# Designing a nanobody against a Rhizobiaceae helix-turn-helix protein

The target was a helix-turn-helix domain-containing protein from Rhizobiaceae, possibly one domain of a longer chain. Its site was mostly helical, with adjoining loops, and mixed hydrophobic side chains with charged ones.

Target sequence: MNPYSEPERLTIMLACCYKASQQHFSHLPLRYLISPPNHMLDAALARQVALYIFHEEFNVPRRRIVSMLGIARSTMLMAVRVIEARRADGVFDRMYHRVASRAGDLFMAELAKAAEAA

Starting nanobody: QVKLEESGGGLVQAGGSLRLSCAASERTFSLRLMAWFRQAPGAEREFVAVIDWKDGSTYYADSVKGRFTISRDNAKVTVYLQMNNLKREDTAVYFCAVSYLRIGAGLEKRYAYWGQGTQVTVSS

Here is the predicted structure of the unmutated complex.
Amino acid sequence: MNPYSEPERLTIMLACCYKASQQHFSHLPLRYLISPPNHMLDAALARQVALYIFHEEFNVPRRRIVSMLGIARSTMLMAVRVIEARRADGVFDRMYHRVASRAGDLFMAELAKAAEAA
Amino acid sequence: QVKLEESGGGLVQAGGSLRLSCAASERTFSLRLMAWFRQAPGAEREFVAVIDWKDGSTYYADSVKGRFTISRDNAKVTVYLQMNNLKREDTAVYFCAVSYLRIGAGLEKRYAYWGQGTQVTVSS
Repeated sequence: MNPYSEPERLTIMLACCYKASQQHFSHLPLRYLISPPNHMLDAALARQVALYIFHEEFNVPRRRIVSMLGIARSTMLMAVRVIEARRADGVFDRMYHRVASRAGDLFMAELAKAAEAA
Repeated sequence: QVKLEESGGGLVQAGGSLRLSCAASERTFSLRLMAWFRQAPGAEREFVAVIDWKDGSTYYADSVKGRFTISRDNAKVTVYLQMNNLKREDTAVYFCAVSYLRIGAGLEKRYAYWGQGTQVTVSS
């Protein structure tokens, strides 16, 4: 039994990215990261962190993320630009690495659970 | 599910060379890193080398830098470790591993799938 197909892995990876970001921006309910309310800048930032980790650390092409989520191309492009600009700041960059590492930990935990069930 | 198979280990005299291979059972664009680790008897497993599948960049442990070269075959999901000027301290079981993530490339906990290992023994 294969624990995950490629689409299943991508879905789980994305969920781990959202969860890791939400754990840092813990005042936000997860639904706000997935669909940020208008003008809620911290929700928009939390989403951008999650999408950027999915793209940059999990090696998922921008076009694939756009099609998976049904978001505008400009939304994904903006996520990349904003996070890259903010990472020039050392404090933000250290936070980014903690969140990315957490996303990786969450994903490895999901793989371990799937292997045990198999 | 990715299965990894190492080959190319064996007995070699100090100063000699070996080439290890690691073949993955599946091709996926989601794989980010392929790496070699090694474990000497009574020691913790240590990082040796990694290649980033996305851009081909490589990183090496200080102890092997200049002597070992990691490379890949773009047509197959296969990596190689060319080991030159081998020393007694290179004696270990060598493991191939793969990761979906770039962050933490030297940390064994980031590697999702591991091979069975291949023994490299360097005699004086």

Residues were numbered sequentially along each chain, not by an antibody scheme. All structures and binding outcomes here came from a model's predictions, and none was measured in an experiment. Each candidate was made by changing the incumbent, the best binder up to that point, and was compared with it.

## The binding loops around target N59

The first candidate changed F to P at position 29 in CDR1 and Y to E at position 111 in CDR3, and was predicted to impair binding. Binder F29 had packed on target E6, P61 and R64 and hydrogen-bonded through its backbone to N59, while binder Y111 only grazed target M108. The model could not place the candidate reliably. Proline lacks both an aromatic ring and a backbone NH, a plausible cost, though the glutamate may have contributed.

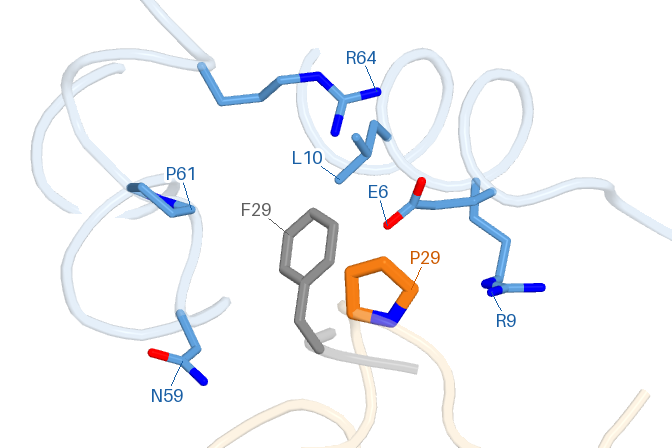
F to P at position 29, laid onto the earlier pose near target E6, N59, P61 and R64, with the old side chain gray, the new one orange and target residues blue. These views use one predicted model apiece and draw its polar contacts as dashes; a bond that most other predictions lack is treated as absent in the text.

Changing S to R at position 30 in CDR1 and Y to L at position 100 in CDR3 made binding less likely, by the model. Binder S30 had made little contact, but binder Y100 had hydrogen-bonded to target R9 and packed on R9, M13, F107 and L111. No dependable pose emerged. Leucine may have covered this patch poorly, or arginine may have crowded its surroundings.

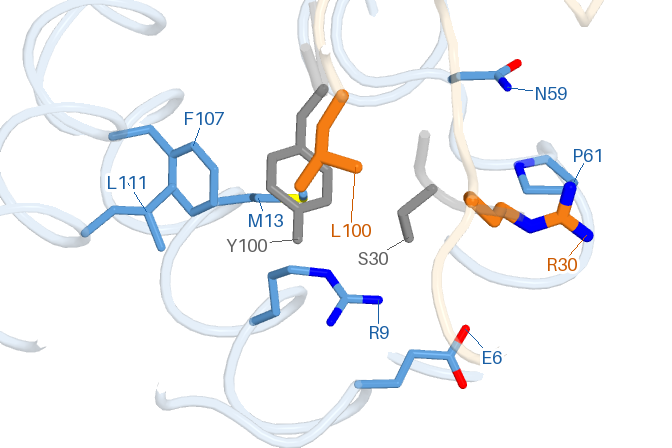
S to R at position 30 and Y to L at position 100, with target R9, M13, F107 and L111.

Next came S to V at position 30 with K to R at position 54 in CDR2, a pair predicted to improve binding. Valine packed on target M13, which serine had only brushed. Binder K54 had simply rested on target N59; arginine kept that contact and added hydrogen bonds to H55 and a salt bridge to E56. Nonpolar packing and arginine's broad hydrogen-bonding group could each have helped. This candidate became the incumbent.

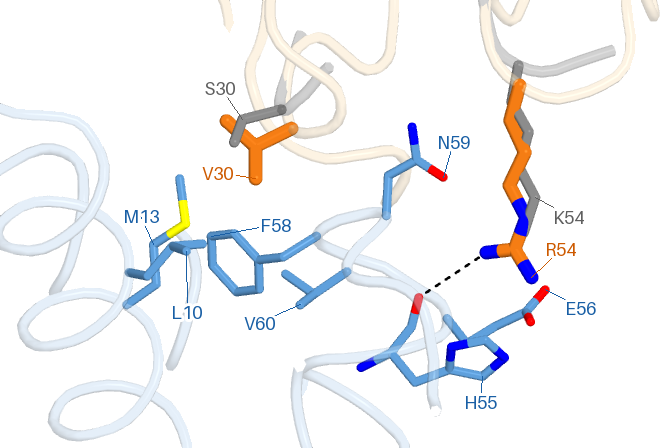
S to V at position 30 and K to R at position 54, with target M13, H55, E56 and N59.

By the model, R to K at position 32 in CDR1 left the nanobody far less likely to bind. Binder R32 had hydrogen-bonded to the backbone of target E56 and packed on N59, and with lysine the pose became uncertain. Since the charge was retained, arginine's reach and flat guanidinium group probably mattered.

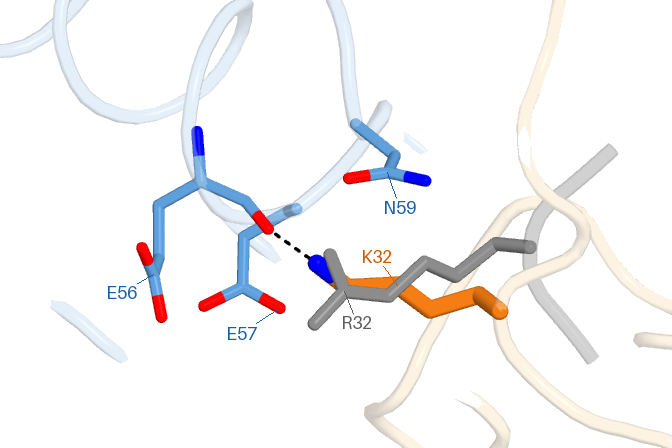
R to K at position 32, beside target E56, E57 and N59.

A candidate with R to Q at both position 32 and position 110 in CDR3 was predicted to impair binding severely. Besides the contacts of binder R32, this put at stake binder R110's hydrogen bonds to target S101 and its salt bridge to D105. No reliable complex was found. Glutamine is shorter and neutral, and either change could have been responsible.

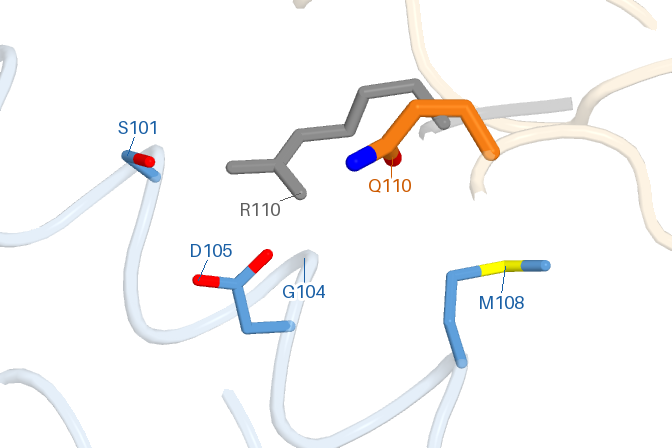
R to Q at position 110, near target S101, G104 and D105.

## CDR3, CDR1 and the charged side chains of the site

With R to P at position 102 in CDR3, binding became far less likely in the model. Binder R102 had held target E57 through a salt bridge and a backbone-to-backbone hydrogen bond, despite lying near the like-charged target R87. The candidate had no trustworthy pose. Proline removes the charge and the backbone NH and restricts the loop, so it probably disrupted this pairing.

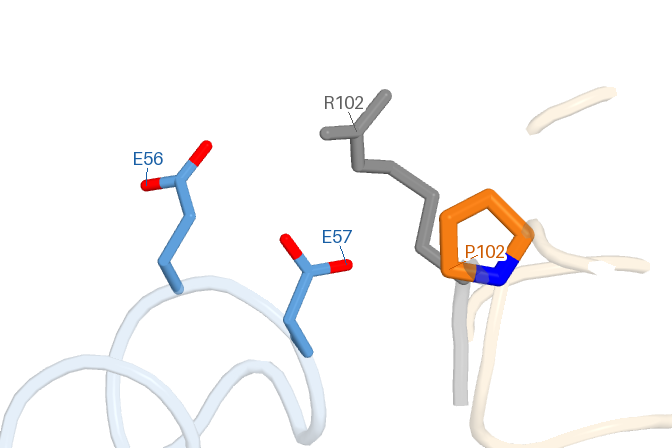
R to P at position 102, beside target E56 and E57.

Two CDR1 changes, F to Y at position 29 and L to G at position 31, were together predicted to impair binding. In the incumbent, binder F29 lay against target E6, L10, V60, P61 and R64, with a backbone hydrogen bond to N59, which binder L31 scarcely touched. The model did not settle on a pose. The added hydroxyl may have fitted badly, or glycine may have loosened the loop.

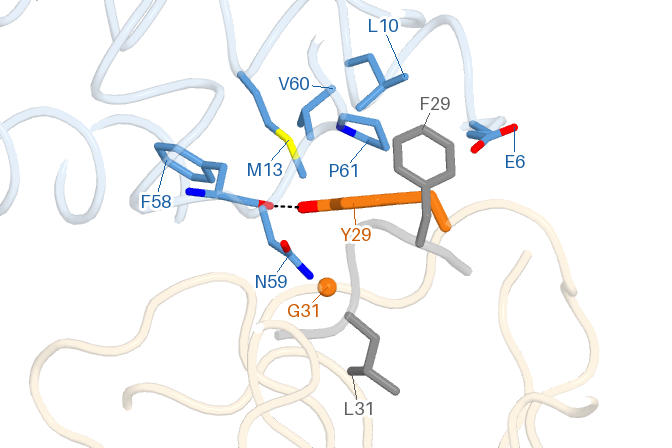
F to Y at position 29 and L to G at position 31, with target E6, L10, N59, V60 and P61.

On its own, R to H at position 110 made the nanobody less likely to bind, by the model. Arginine had linked target S101 and D105, whereas histidine gave no reliable placement. Its shorter side chain may have been unable to span the two.

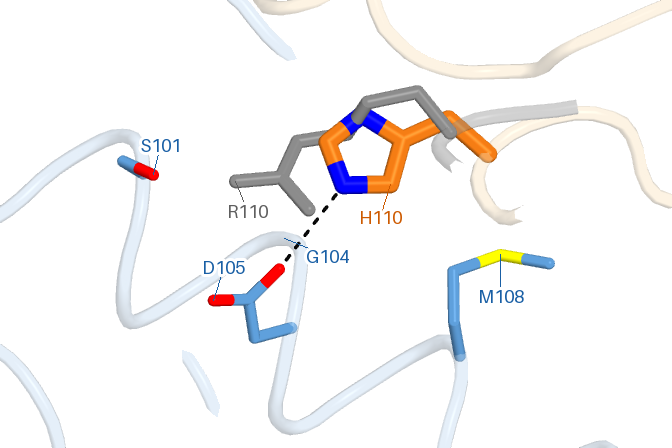
R to H at position 110, near target S101, G104 and D105.

Changing E to P at position 26 in CDR1 was predicted to improve binding greatly. Binder E26 had formed a salt bridge with target R9, and proline made no lasting target contact. Elsewhere, binder V2 gained packing on target Y4 and binder R54 gained a hydrogen bond to the backbone of target E56, while binder F29 lost its backbone bond to target N59. These contacts did not readily explain so large a gain; proline may have stiffened CDR1 in a useful shape. The change was carried into the new incumbent.

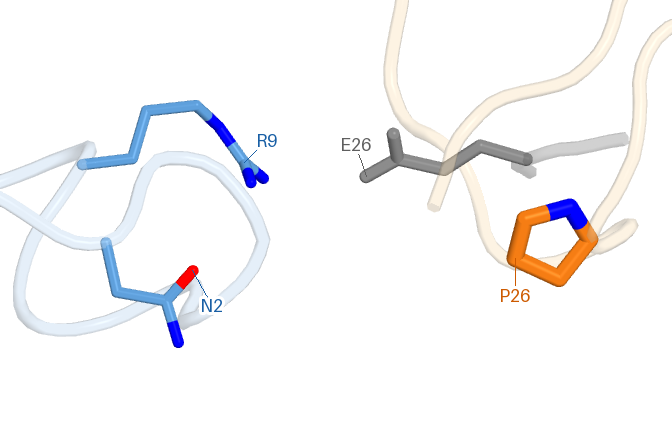
E to P at position 26, near target N2 and R9.

## The target stretch from H55 to N59

Combining R to A at position 32 with R to Q at position 102 was predicted to impair binding sharply. Binder R32 had bonded to the backbone of target E56, and binder R102 had formed salt bridges with target E56 and E57. No convincing pose remained. Alanine cannot hydrogen-bond through its side chain and glutamine cannot form salt bridges, so either loss may have counted.

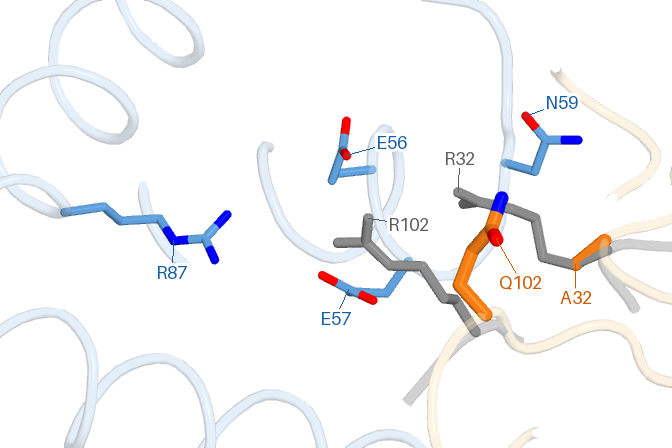
R to A at position 32 and R to Q at position 102, with target E56, E57, N59 and R87.

The model judged a candidate with R to H at position 32 and Y to N at position 111 far less likely to bind, and could not position it with confidence. Binder Y111 had been marginal against target M108, so suspicion fell on the loss of binder R32's hold on target E56 and N59. That reading matched the lysine result, though an effect of the asparagine was not excluded.

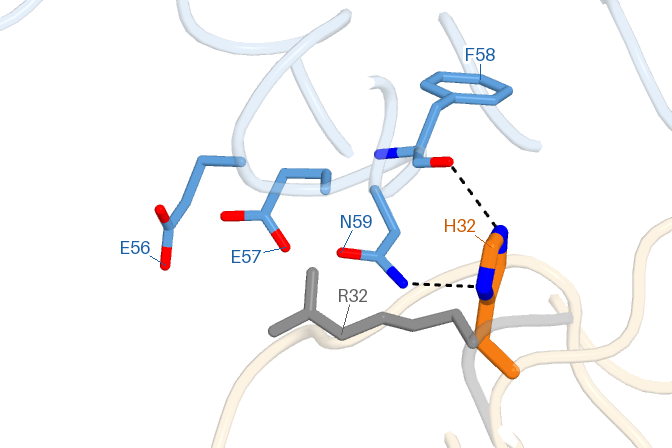
R to H at position 32, beside target E56, E57, F58 and N59.

For R to G at position 54, the prediction was a large impairment of binding. Arginine had hydrogen-bonded to the backbones of target H55 and E56, formed a salt bridge with E56 and packed on N59. Glycine kept no steady contact, and binder I103 exchanged packing on target H97 for E57. This suggested that CDR2 needed a long side chain to reach the target.

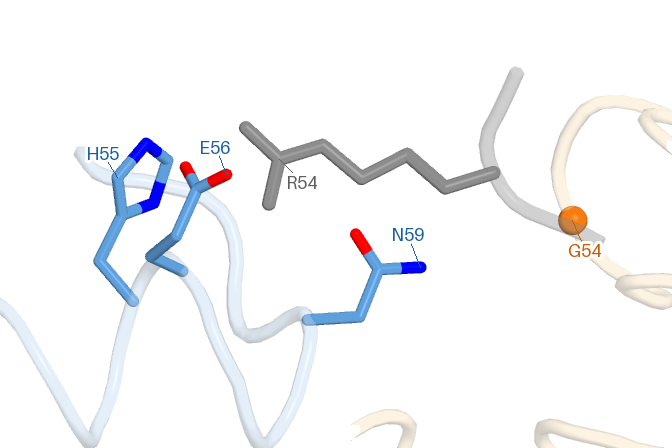
R to G at position 54, near target H55, E56 and N59.

## The helical surface around target M13 and F107

Two CDR3 changes, Y to Q at position 100 and I to P at position 103, made binding far less likely, by the model. Binder Y100 had covered target R9, M13, F107 and L111. Binder I103 had packed on target H97, A100 and S101 and made a backbone hydrogen bond to E57. The pose became unreliable, perhaps because glutamine offered less nonpolar surface or because proline disturbed the backbone pairing.

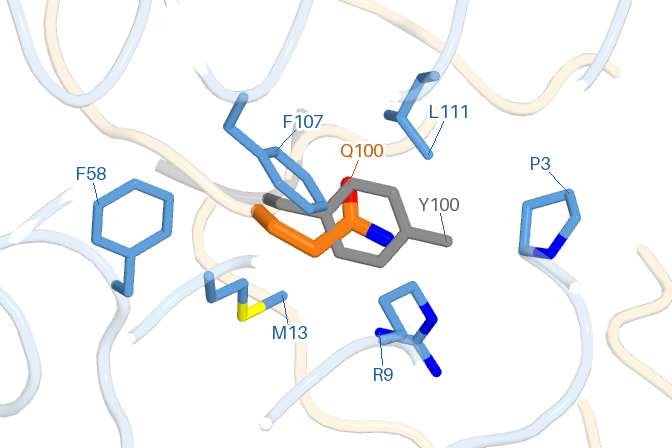
Y to Q at position 100, among target R9, M13, F107 and L111.

The single change of V to N at position 30 was predicted to impair binding. In this incumbent, valine only skimmed target E6 and R9, whereas asparagine hydrogen-bonded to R9. Binder F29 gained packing on target P61, and binder V2 lost its packing on target Y4. The contacts gave no clear explanation, although a new hydrogen bond need not repay the cost of taking a polar group out of water.

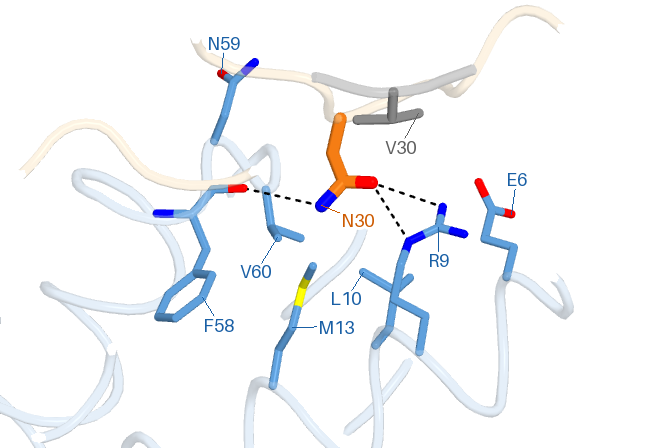
V to N at position 30, near target E6, R9 and M13.

With L to Y at position 31 and R to Y at position 110, the nanobody was more likely to bind, by the model. Binder L31 had by then made a backbone hydrogen bond to target N59, while Y31 only lightly touched target Y4 and N59. Binder Y110 kept arginine's bond to the backbone of target S101 and its packing on G104, and replaced the D105 salt bridge with a hydrogen bond and packing. Tyrosine thus seemed to supply the reach that histidine lacked, without needing a charge.

Binder L101 also gained packing on target F107, and binder I103 on target E57 and F58. Binder V2 left target Y4, and binder R54 lost its bonds to the target backbone. Neither tyrosine could be credited alone, and both passed into the incumbent.

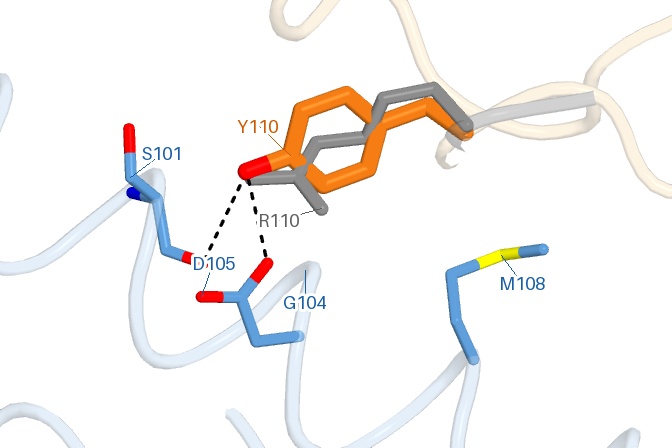
R to Y at position 110, beside target S101, G104 and D105.

In CDR3, L to Y at position 101 together with K to Y at position 109 was predicted to impair binding heavily. Binder L101 had nestled against target F58, G104 and F107, and binder K109 had formed a salt bridge with target D105. The model found no secure pose. Tyrosine may have been too bulky at 101, or the lost charge at 109 may have mattered.

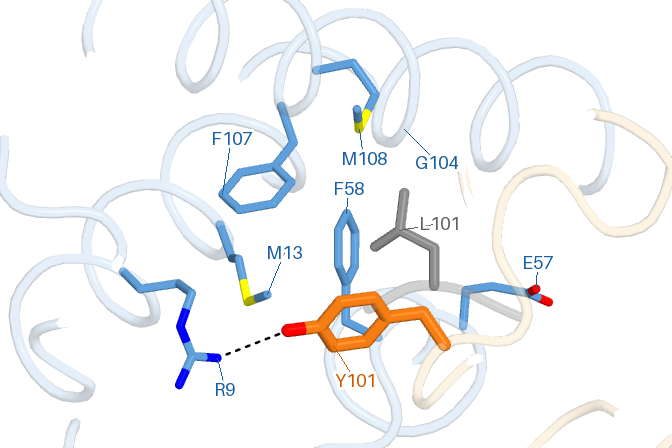
L to Y at position 101, among target F58, G104 and F107.

## The whole interface

The best design carried P26, V30, Y31, R54 and Y110. By the model, it was far more likely to bind than the starting nanobody, and its interface was predicted with confidence.

Its sequence: QVKLEESGGGLVQAGGSLRLSCAASPRTFVYRLMAWFRQAPGAEREFVAVIDWRDGSTYYADSVKGRFTISRDNAKVTVYLQMNNLKREDTAVYFCAVSYLRIGAGLEKYYAYWGQGTQVTVSS

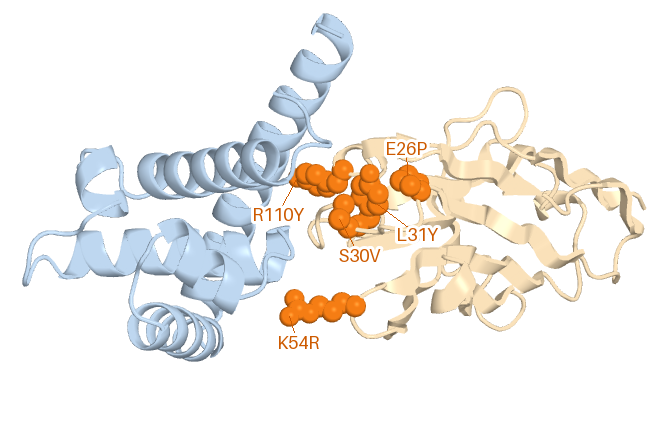
The final complex, with the target pale blue, the binder pale orange and the side chains that differ from the start as orange spheres.

## What this target wants from a binder

The predictions favored binder arginines along the target's E56 to N59 stretch. R32 bonded to the E56 backbone, and even lysine could not replace it. R102 paired with the E57 backbone and formed a salt bridge to E56. R54 far outperformed glycine, although its contacts shifted and ended as a hydrogen bond to N59.

They also favored hydrophobic CDR3 side chains on the helices: binder Y100 on target R9, M13, F107 and L111, binder L101 on target F58, G104 and F107, and binder I103 on target E57, F58 and A100. Target D105 was met by binder K109 and by a long hydrogen-bonding side chain at 110, tyrosine in the best design. Apart from histidine at 110, these positions were altered only in paired changes, so their individual needs were less certain.

In CDR1, the model preferred proline to glutamate at 26 and valine to asparagine at 30. It argued against shortening the key arginines at 32 and 54, putting proline into the stretch of CDR3 that met target E57, and assuming that an added polar contact would improve a design.